# Recognizing a strand-and-loop surface on a DUF3168 protein

A site that mixes hydrocarbon with charge poses a double problem: a binder must cover the nonpolar groups without stripping water from polar ones that it cannot satisfy. The target here, a DUF3168 domain-containing protein from Cytophagales, offered such a site, with aromatic and aliphatic side chains among glutamates and lysines on a set of strands and loops.

Target sequence: MSVEEIIYTVLIENLELKDIFNGNILPLTSKKNILPCMLYQVYQVETNATKTSKSLKDDYILKLHIFSEDYKLMIDSVNIIKELLDFKELTDSEDNIIIDLIRFQSYTDEYEELPELYNRTLQFQFHQIRN

The binder, an 80-residue miniprotein, met this surface mainly through its fourth helix and the loop leading into it.

Starting binder sequence: GPSEKKSNKELEKLIEEIIEAAGDPEEFERLVRRLAEGAGDEKQLEAVIERGSQKSSGEAPILIAARIKKLYKMTVKELQ

Predicted starting complex, target first:
Amino acid sequence: MSVEEIIYTVLIENLELKDIFNGNILPLTSKKNILPCMLYQVYQVETNATKTSKSLKDDYILKLHIFSEDYKLMIDSVNIIKELLDFKELTDSEDNIIIDLIRFQSYTDEYEELPELYNRTLQFQFHQIRN
Amino acid sequence: GPSEKKSNKELEKLIEEIIEAAGDPEEFERLVRRLAEGAGDEKQLEAVIERGSQKSSGEAPILIAARIKKLYKMTVKELQ
């Protein structure tokens, strides 16, 4: 399973998150415009420019973009996401640890006044273990 | 019914114009008012927004659709 597939699976299998977003947990490439929703984005970052050999771990950023017309719904989902992901190791279907040391780093808030739409973006860092 | 109701294809083109006007609030609002006059209901509106915004992905279609829907509802209320 890819990093993206593991993250998607963890999020969609949480029944509270699935209920909150009516299953609309979507990749950043999605063209859907359904509310409420959560968009996920994963990308790799360089971990150390001074290293002369390949690391056994690749460093990644996870961004979760939450869109909701309901402020409380957004806050509740954020709390559930933090409990679900922060300080966790995530495994594939064969119980191999693939995602290591996932850590919440920060969030940013935006509010779109005209549509009265709340947008919070959560940022996590994690390591992928190479096999 | 009124001759001012538009086909889905005509409304999809209007959605494309609205998206291009996102940086101009006065033009955006003017175009959304034309959309409100041409669309039959919110279900038709949802369908045409989805088809008219196919060139965009991620956050943009969510934000633009929310702005269009809000202005549409305000405009329909005003016309009643």

Each mutant was compared with the template, meaning the best design at that point, and all mutations were in the binder. The structures and binding effects were computed estimates, which only experiments could confirm.

## The binder's loop and fourth helix

The mutation p.Gly58Ser added a side chain to a loop glycine whose backbone was hydrogen-bonded to the backbones of target Leu28 and Ser30. The mutant was predicted to be strongly affinity-lowering, and no reliable complex emerged. So close an approach between main chains may have required glycine's small size or conformational freedom.

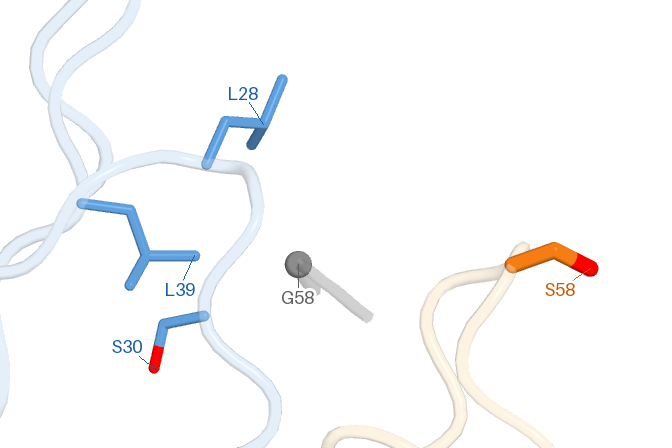
The p.Gly58Ser mutant laid onto the template's pose, with the old residue in gray, the new in orange and target Leu28, Ser30 and Leu39 in blue. Dashes in these pictures mark polar contacts in a single prediction; the discussion ignores those that don't recur across predictions.

In p.Met74Lys, a charge replaced a fourth-helix methionine that only grazed target Leu114. The change greatly weakened predicted binding and left the binder's placement uncertain. Such a slight contact did not explain the loss, although methionine may have helped to stabilize the binder's own fold.

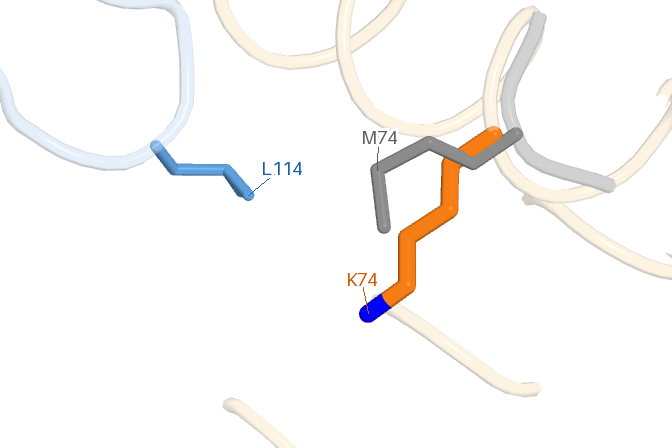
The p.Met74Lys mutant laid onto the template's pose, beside target Leu114.

The mutation p.Glu59Tyr put an aromatic ring at the start of the helix, where glutamate lay against target His65 and Phe67 and hydrogen-bonded to the histidine. Against the template, it lost on predicted binding. No dependable pose was found, possibly because the ring was too bulky for the space over the strands.

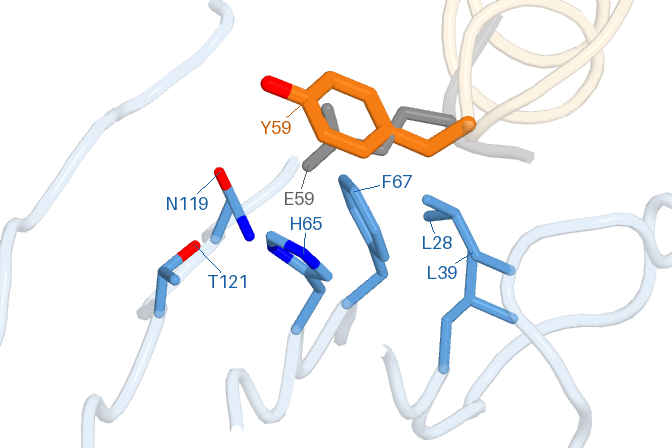
The site of p.Glu59Tyr, with target residues including His65, Phe67 and Asn119.

Binder Lys70 rested on target Leu114 and Pro115 and formed a salt bridge with Glu116. Its replacement in p.Lys70Arg was computed to be strongly affinity-lowering. The mutant could not be placed with confidence. Since the charge was unchanged, the broad guanidinium group may have fitted this target loop less well than lysine's compact tip.

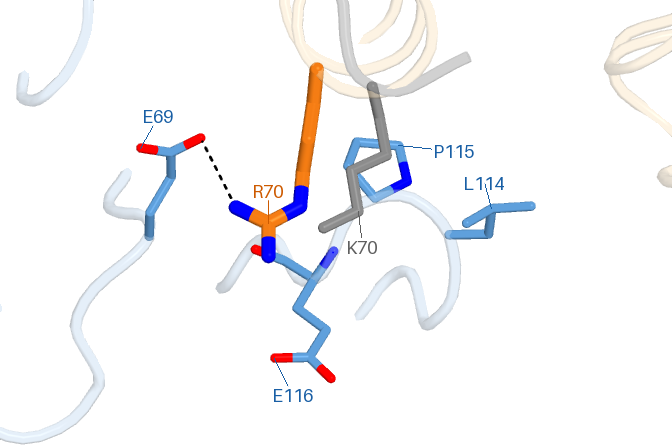
The site of p.Lys70Arg, with target Glu69, Leu114, Pro115 and Glu116.

In the binder's loop, p.Lys55Tyr replaced a lysine that made only glancing contact with target Lys31. It weakened modelled binding. The bound arrangement became uncertain, and the original contact offered no clear reason.

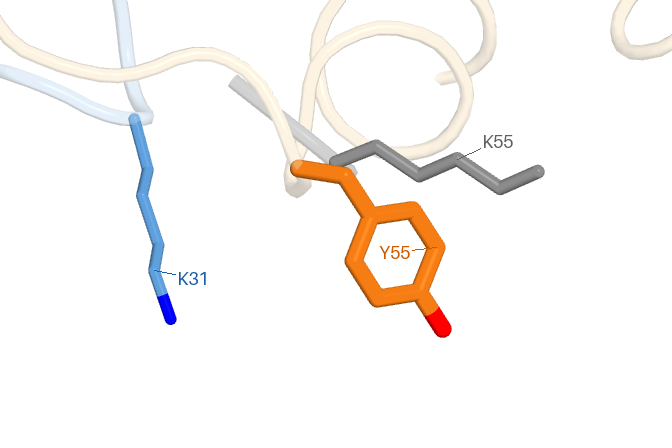
The site of p.Lys55Tyr, with target Lys31.

The mutation p.Arg67Val shortened a helical side chain that leaned on target Pro115. It lost heavily to the template in predicted binding and gave no trustworthy pose. Valine may have failed to reach the proline, although its poor helix propensity or the loss of positive charge could also have contributed.

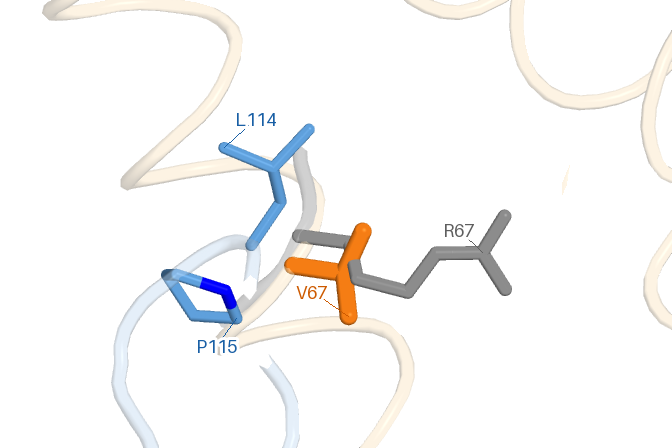
The site of p.Arg67Val, with target Leu114 and Pro115.

## The strands around target Phe67

Binder Leu63 lay against both target Phe67 and Glu112, and p.Leu63Lys gave it a longer, charged side chain. The mutant was predicted to be affinity-enhancing and became the template. Lys63 kept the contact with Phe67 and formed a salt bridge with target Glu110, while binder Glu59 lost its hydrogen bond to target His65. Lysine probably suited this boundary because its methylene groups could cover the ring while its amine reached a carboxylate.

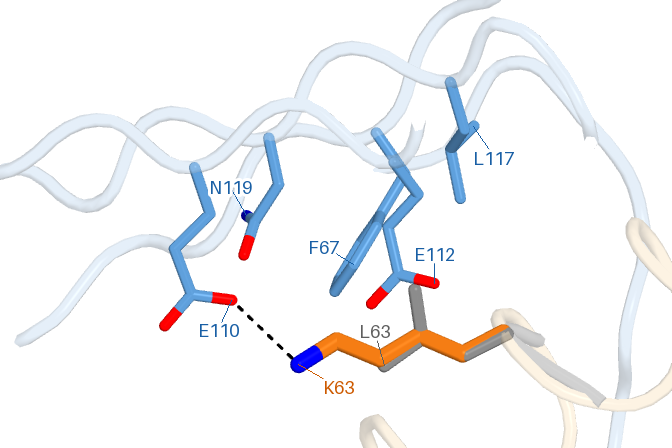
The site of p.Leu63Lys, with target residues including Phe67, Glu110 and Glu112.

The mutation p.Glu59Asp removed one methylene from the glutamate, which still touched target His65 and Phe67. It weakened computed binding. Asp59 retained only Phe67. Binder Ser56 gained a backbone hydrogen bond to target Lys31, but binder Ser57 left target Thr29, and binder Gly58 lost its bonds to target Leu28 and Ser30. The shorter side chain appeared both to cover less surface and to unsettle the adjoining loop.

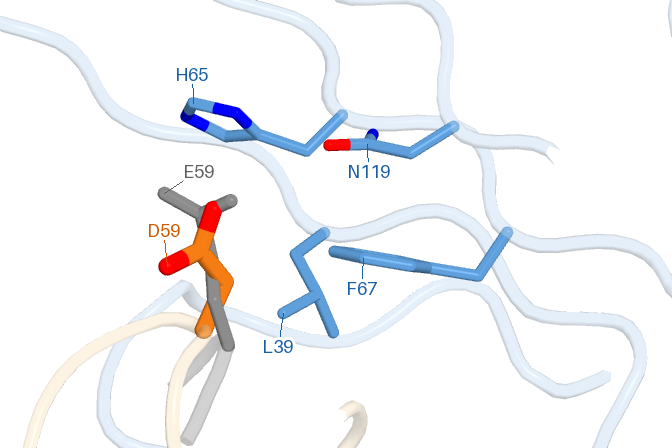
The site of p.Glu59Asp, with target Leu39, His65, Phe67 and Asn119.

## The rim and centre of the interface

At the rim, p.Ser56Ile placed a branched hydrocarbon on a loop position that scarcely met target Lys31. It won by a wide margin on predicted binding and joined Lys63 in the template. Ile56 made the same marginal contact, so the contacts did not explain the gain. One possibility was that branching near the backbone restricted the loop to a shape suited to binding.

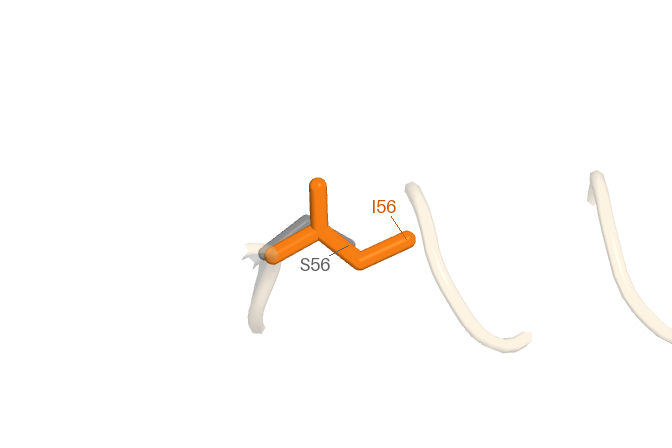
The site of p.Ser56Ile, with no target residue close enough to be drawn.

Binder Ile62 sat on a nonpolar patch formed by target Leu35, Cys37, Leu39 and Phe67. The isomeric exchange p.Ile62Leu was modelled as strongly affinity-lowering. Leu62 traded Leu35 for target Asn33 and kept the other contacts. Elsewhere, binder Glu59 regained its hydrogen bond to target His65, and binder Lys63 added a salt bridge to target Glu112. The fit of the nonpolar patch apparently mattered more than these polar additions.

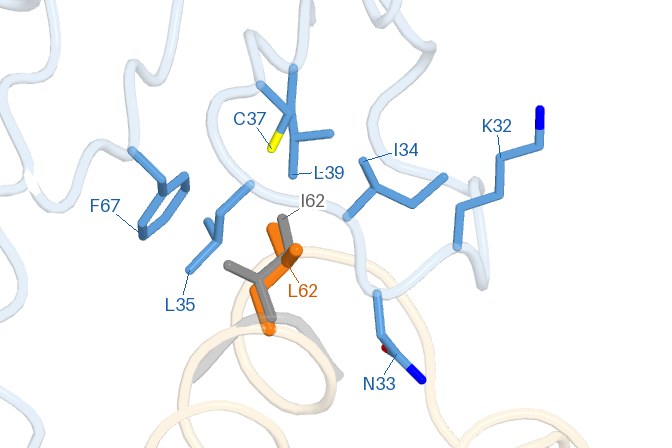
The site of p.Ile62Leu, with target residues including Asn33, Leu35, Cys37, Leu39 and Phe67.

The mutation p.Ile62Met offered the same patch an unbranched, flexible side chain. It sharply weakened predicted binding, and no well-defined complex resulted. Together with the leucine mutant, this suggested that the patch needed isoleucine's shape as well as its hydrophobicity.

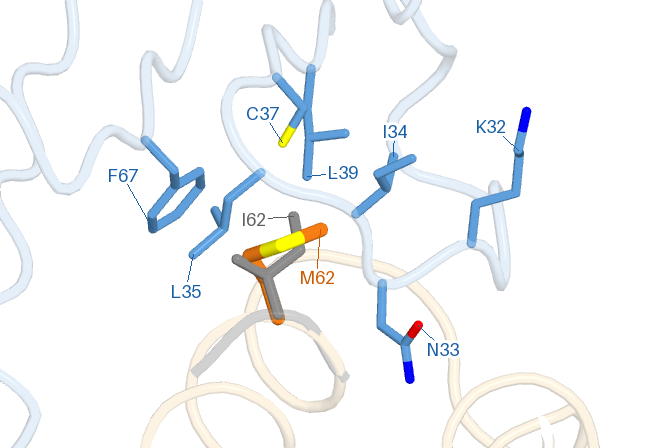
The site of p.Ile62Met, with target residues including Leu35, Cys37, Leu39 and Phe67.

One helical turn along, p.Ala66Ile enlarged an alanine that touched target Pro115. It fell far behind the template in computed binding, with no reliable pose. The helix probably passed too close to the target there to accommodate the larger group.

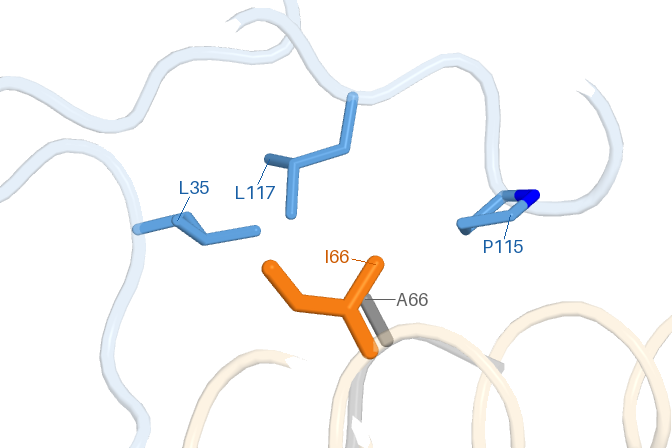
The p.Ala66Ile mutant laid onto the template's pose, with target Leu35, Pro115 and Leu117.

## Along the target loop from Leu28 to Asn33

The mutation p.Gly58Tyr introduced a large ring where the binder's backbone paired with target Leu28 and Ser30. The mutant was predicted to be strongly affinity-lowering, and its position on the target was unresolved. Because serine had also been costly, the likely difficulty was having a side chain there at all.

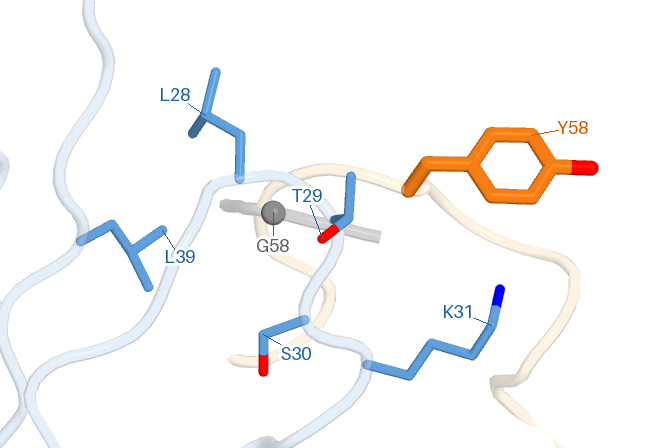
The p.Gly58Tyr mutant laid onto the template's pose, with target Leu28, Thr29, Ser30, Lys31 and Leu39.

In the third helix, p.Glu50Asn substituted a shorter, neutral amide for a glutamate that brushed target Asn33. It weakened predicted binding, even though Asn50 formed a hydrogen bond to Asn33. The contacts did not account for this, but asparagine's low helix propensity or the lost charge may have outweighed the new bond.

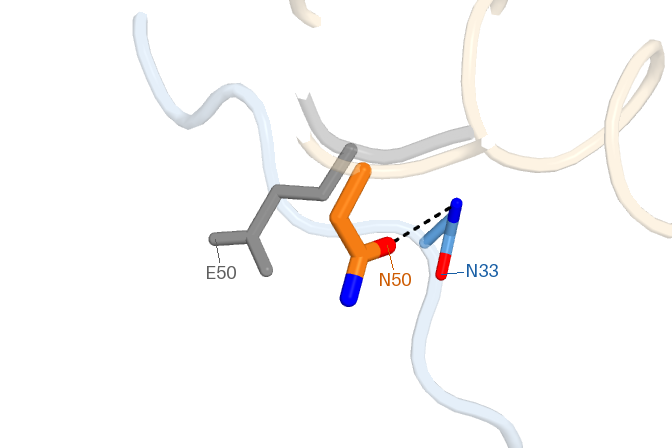
The site of p.Glu50Asn, with target Asn33.

The mutation p.Gln54Gly removed the side chain of a loop residue that made a backbone hydrogen bond to target Lys31. It roughly tied with the template on modelled binding and was not carried forward. Gly54 kept the bond, which suggested that the glutamine side chain had contributed little.

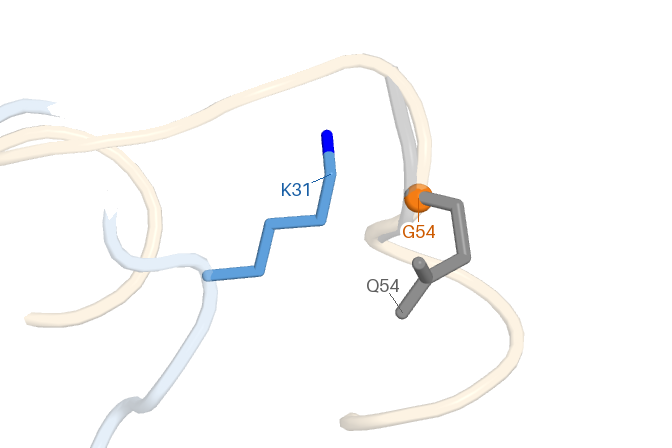
The site of p.Gln54Gly, with target Lys31.

In p.Glu59Pro, a compact ring replaced the glutamate lying on target His65 and Phe67. The mutant was computed to be roughly affinity-preserving, and the template kept its glutamate. Pro59 touched target Leu28, Leu39 and Phe67, while binder Lys70 lost its salt bridge to target Glu116. Proline is often tolerated at the start of a helix, and its new nonpolar contacts may have offset the losses.

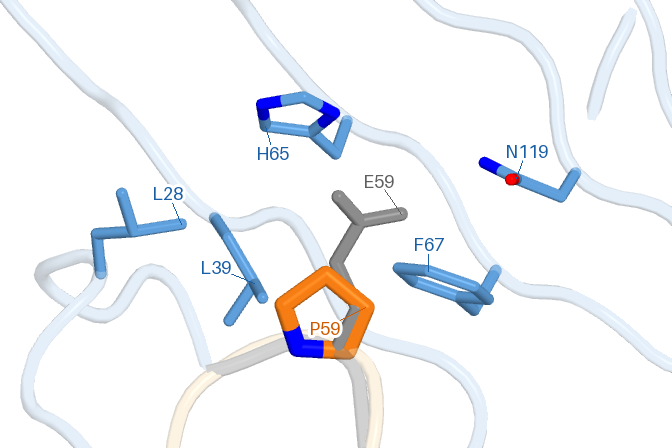
The site of p.Glu59Pro, with target residues including Leu28, Leu39, His65 and Phe67.

The mutation p.Lys69Arg exchanged one cation for another at a fourth-helix position that only just reached target Asn33. It strengthened predicted binding and was retained. Arg69 hydrogen-bonded to both the backbone and the side chain of Asn33, probably because arginine's greater reach and several donor groups let it engage both at once.

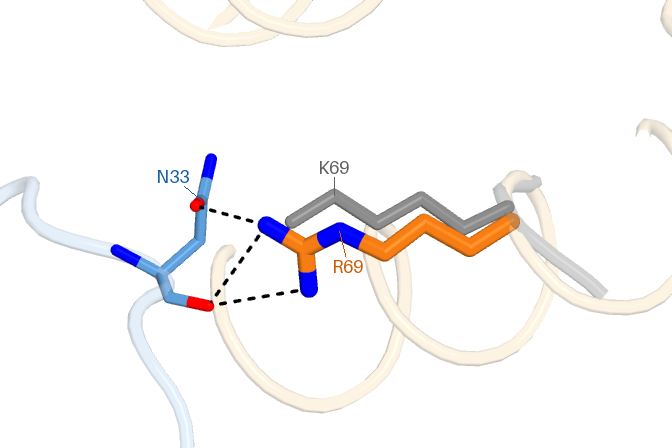
The site of p.Lys69Arg, with target Asn33.

## The interface as a whole

The best design of the series was p.Ser56Ile + p.Leu63Lys + p.Lys69Arg. It ranked far above the start in predicted binding, and its interface was modelled with confidence.

Final binder sequence: GPSEKKSNKELEKLIEEIIEAAGDPEEFERLVRRLAEGAGDEKQLEAVIERGSQKISGEAPIKIAARIRKLYKMTVKELQ

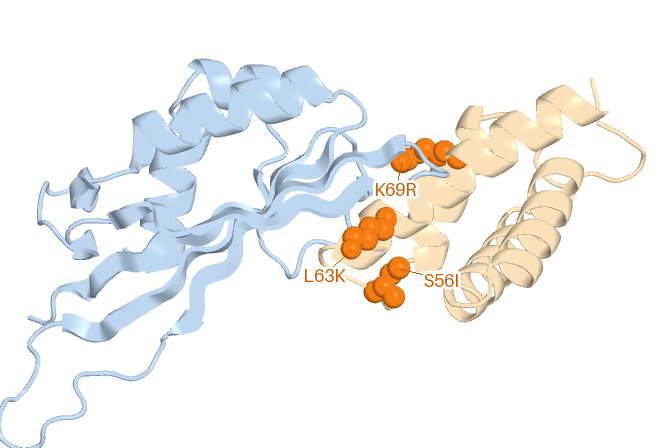
The final complex, with the target in pale blue, the binder in pale orange and the side chains of p.Ser56Ile + p.Leu63Lys + p.Lys69Arg as orange spheres.

The predictions favored a binder with a closely fitted centre: glycine at 58 for backbone pairing with target Leu28 and Ser30, isoleucine at 62 over target Cys37, Leu39 and Phe67, and a small alanine at 66 against target Pro115. Around this centre they favored long, positively charged side chains, each matched to its partner. Binder Lys63 and Lys70 combined nonpolar contact with salt bridges to target Glu110 and Glu116, respectively, while binder Arg67 covered target Pro115 and binder Arg69 hydrogen-bonded to target Asn33.

Binder position 59 accepted glutamate or proline better than aspartate or tyrosine, and position 54 appeared to need only its backbone. The binder's Ile56, Lys55 and Met74 were preferred to the alternatives examined despite making little contact. The predictions argued against adding bulk at 58 or 66, placing valine at 67 or asparagine at 50, and treating similar residues as interchangeable, since leucine or methionine at 62 and arginine at 70 each carried a large predicted cost.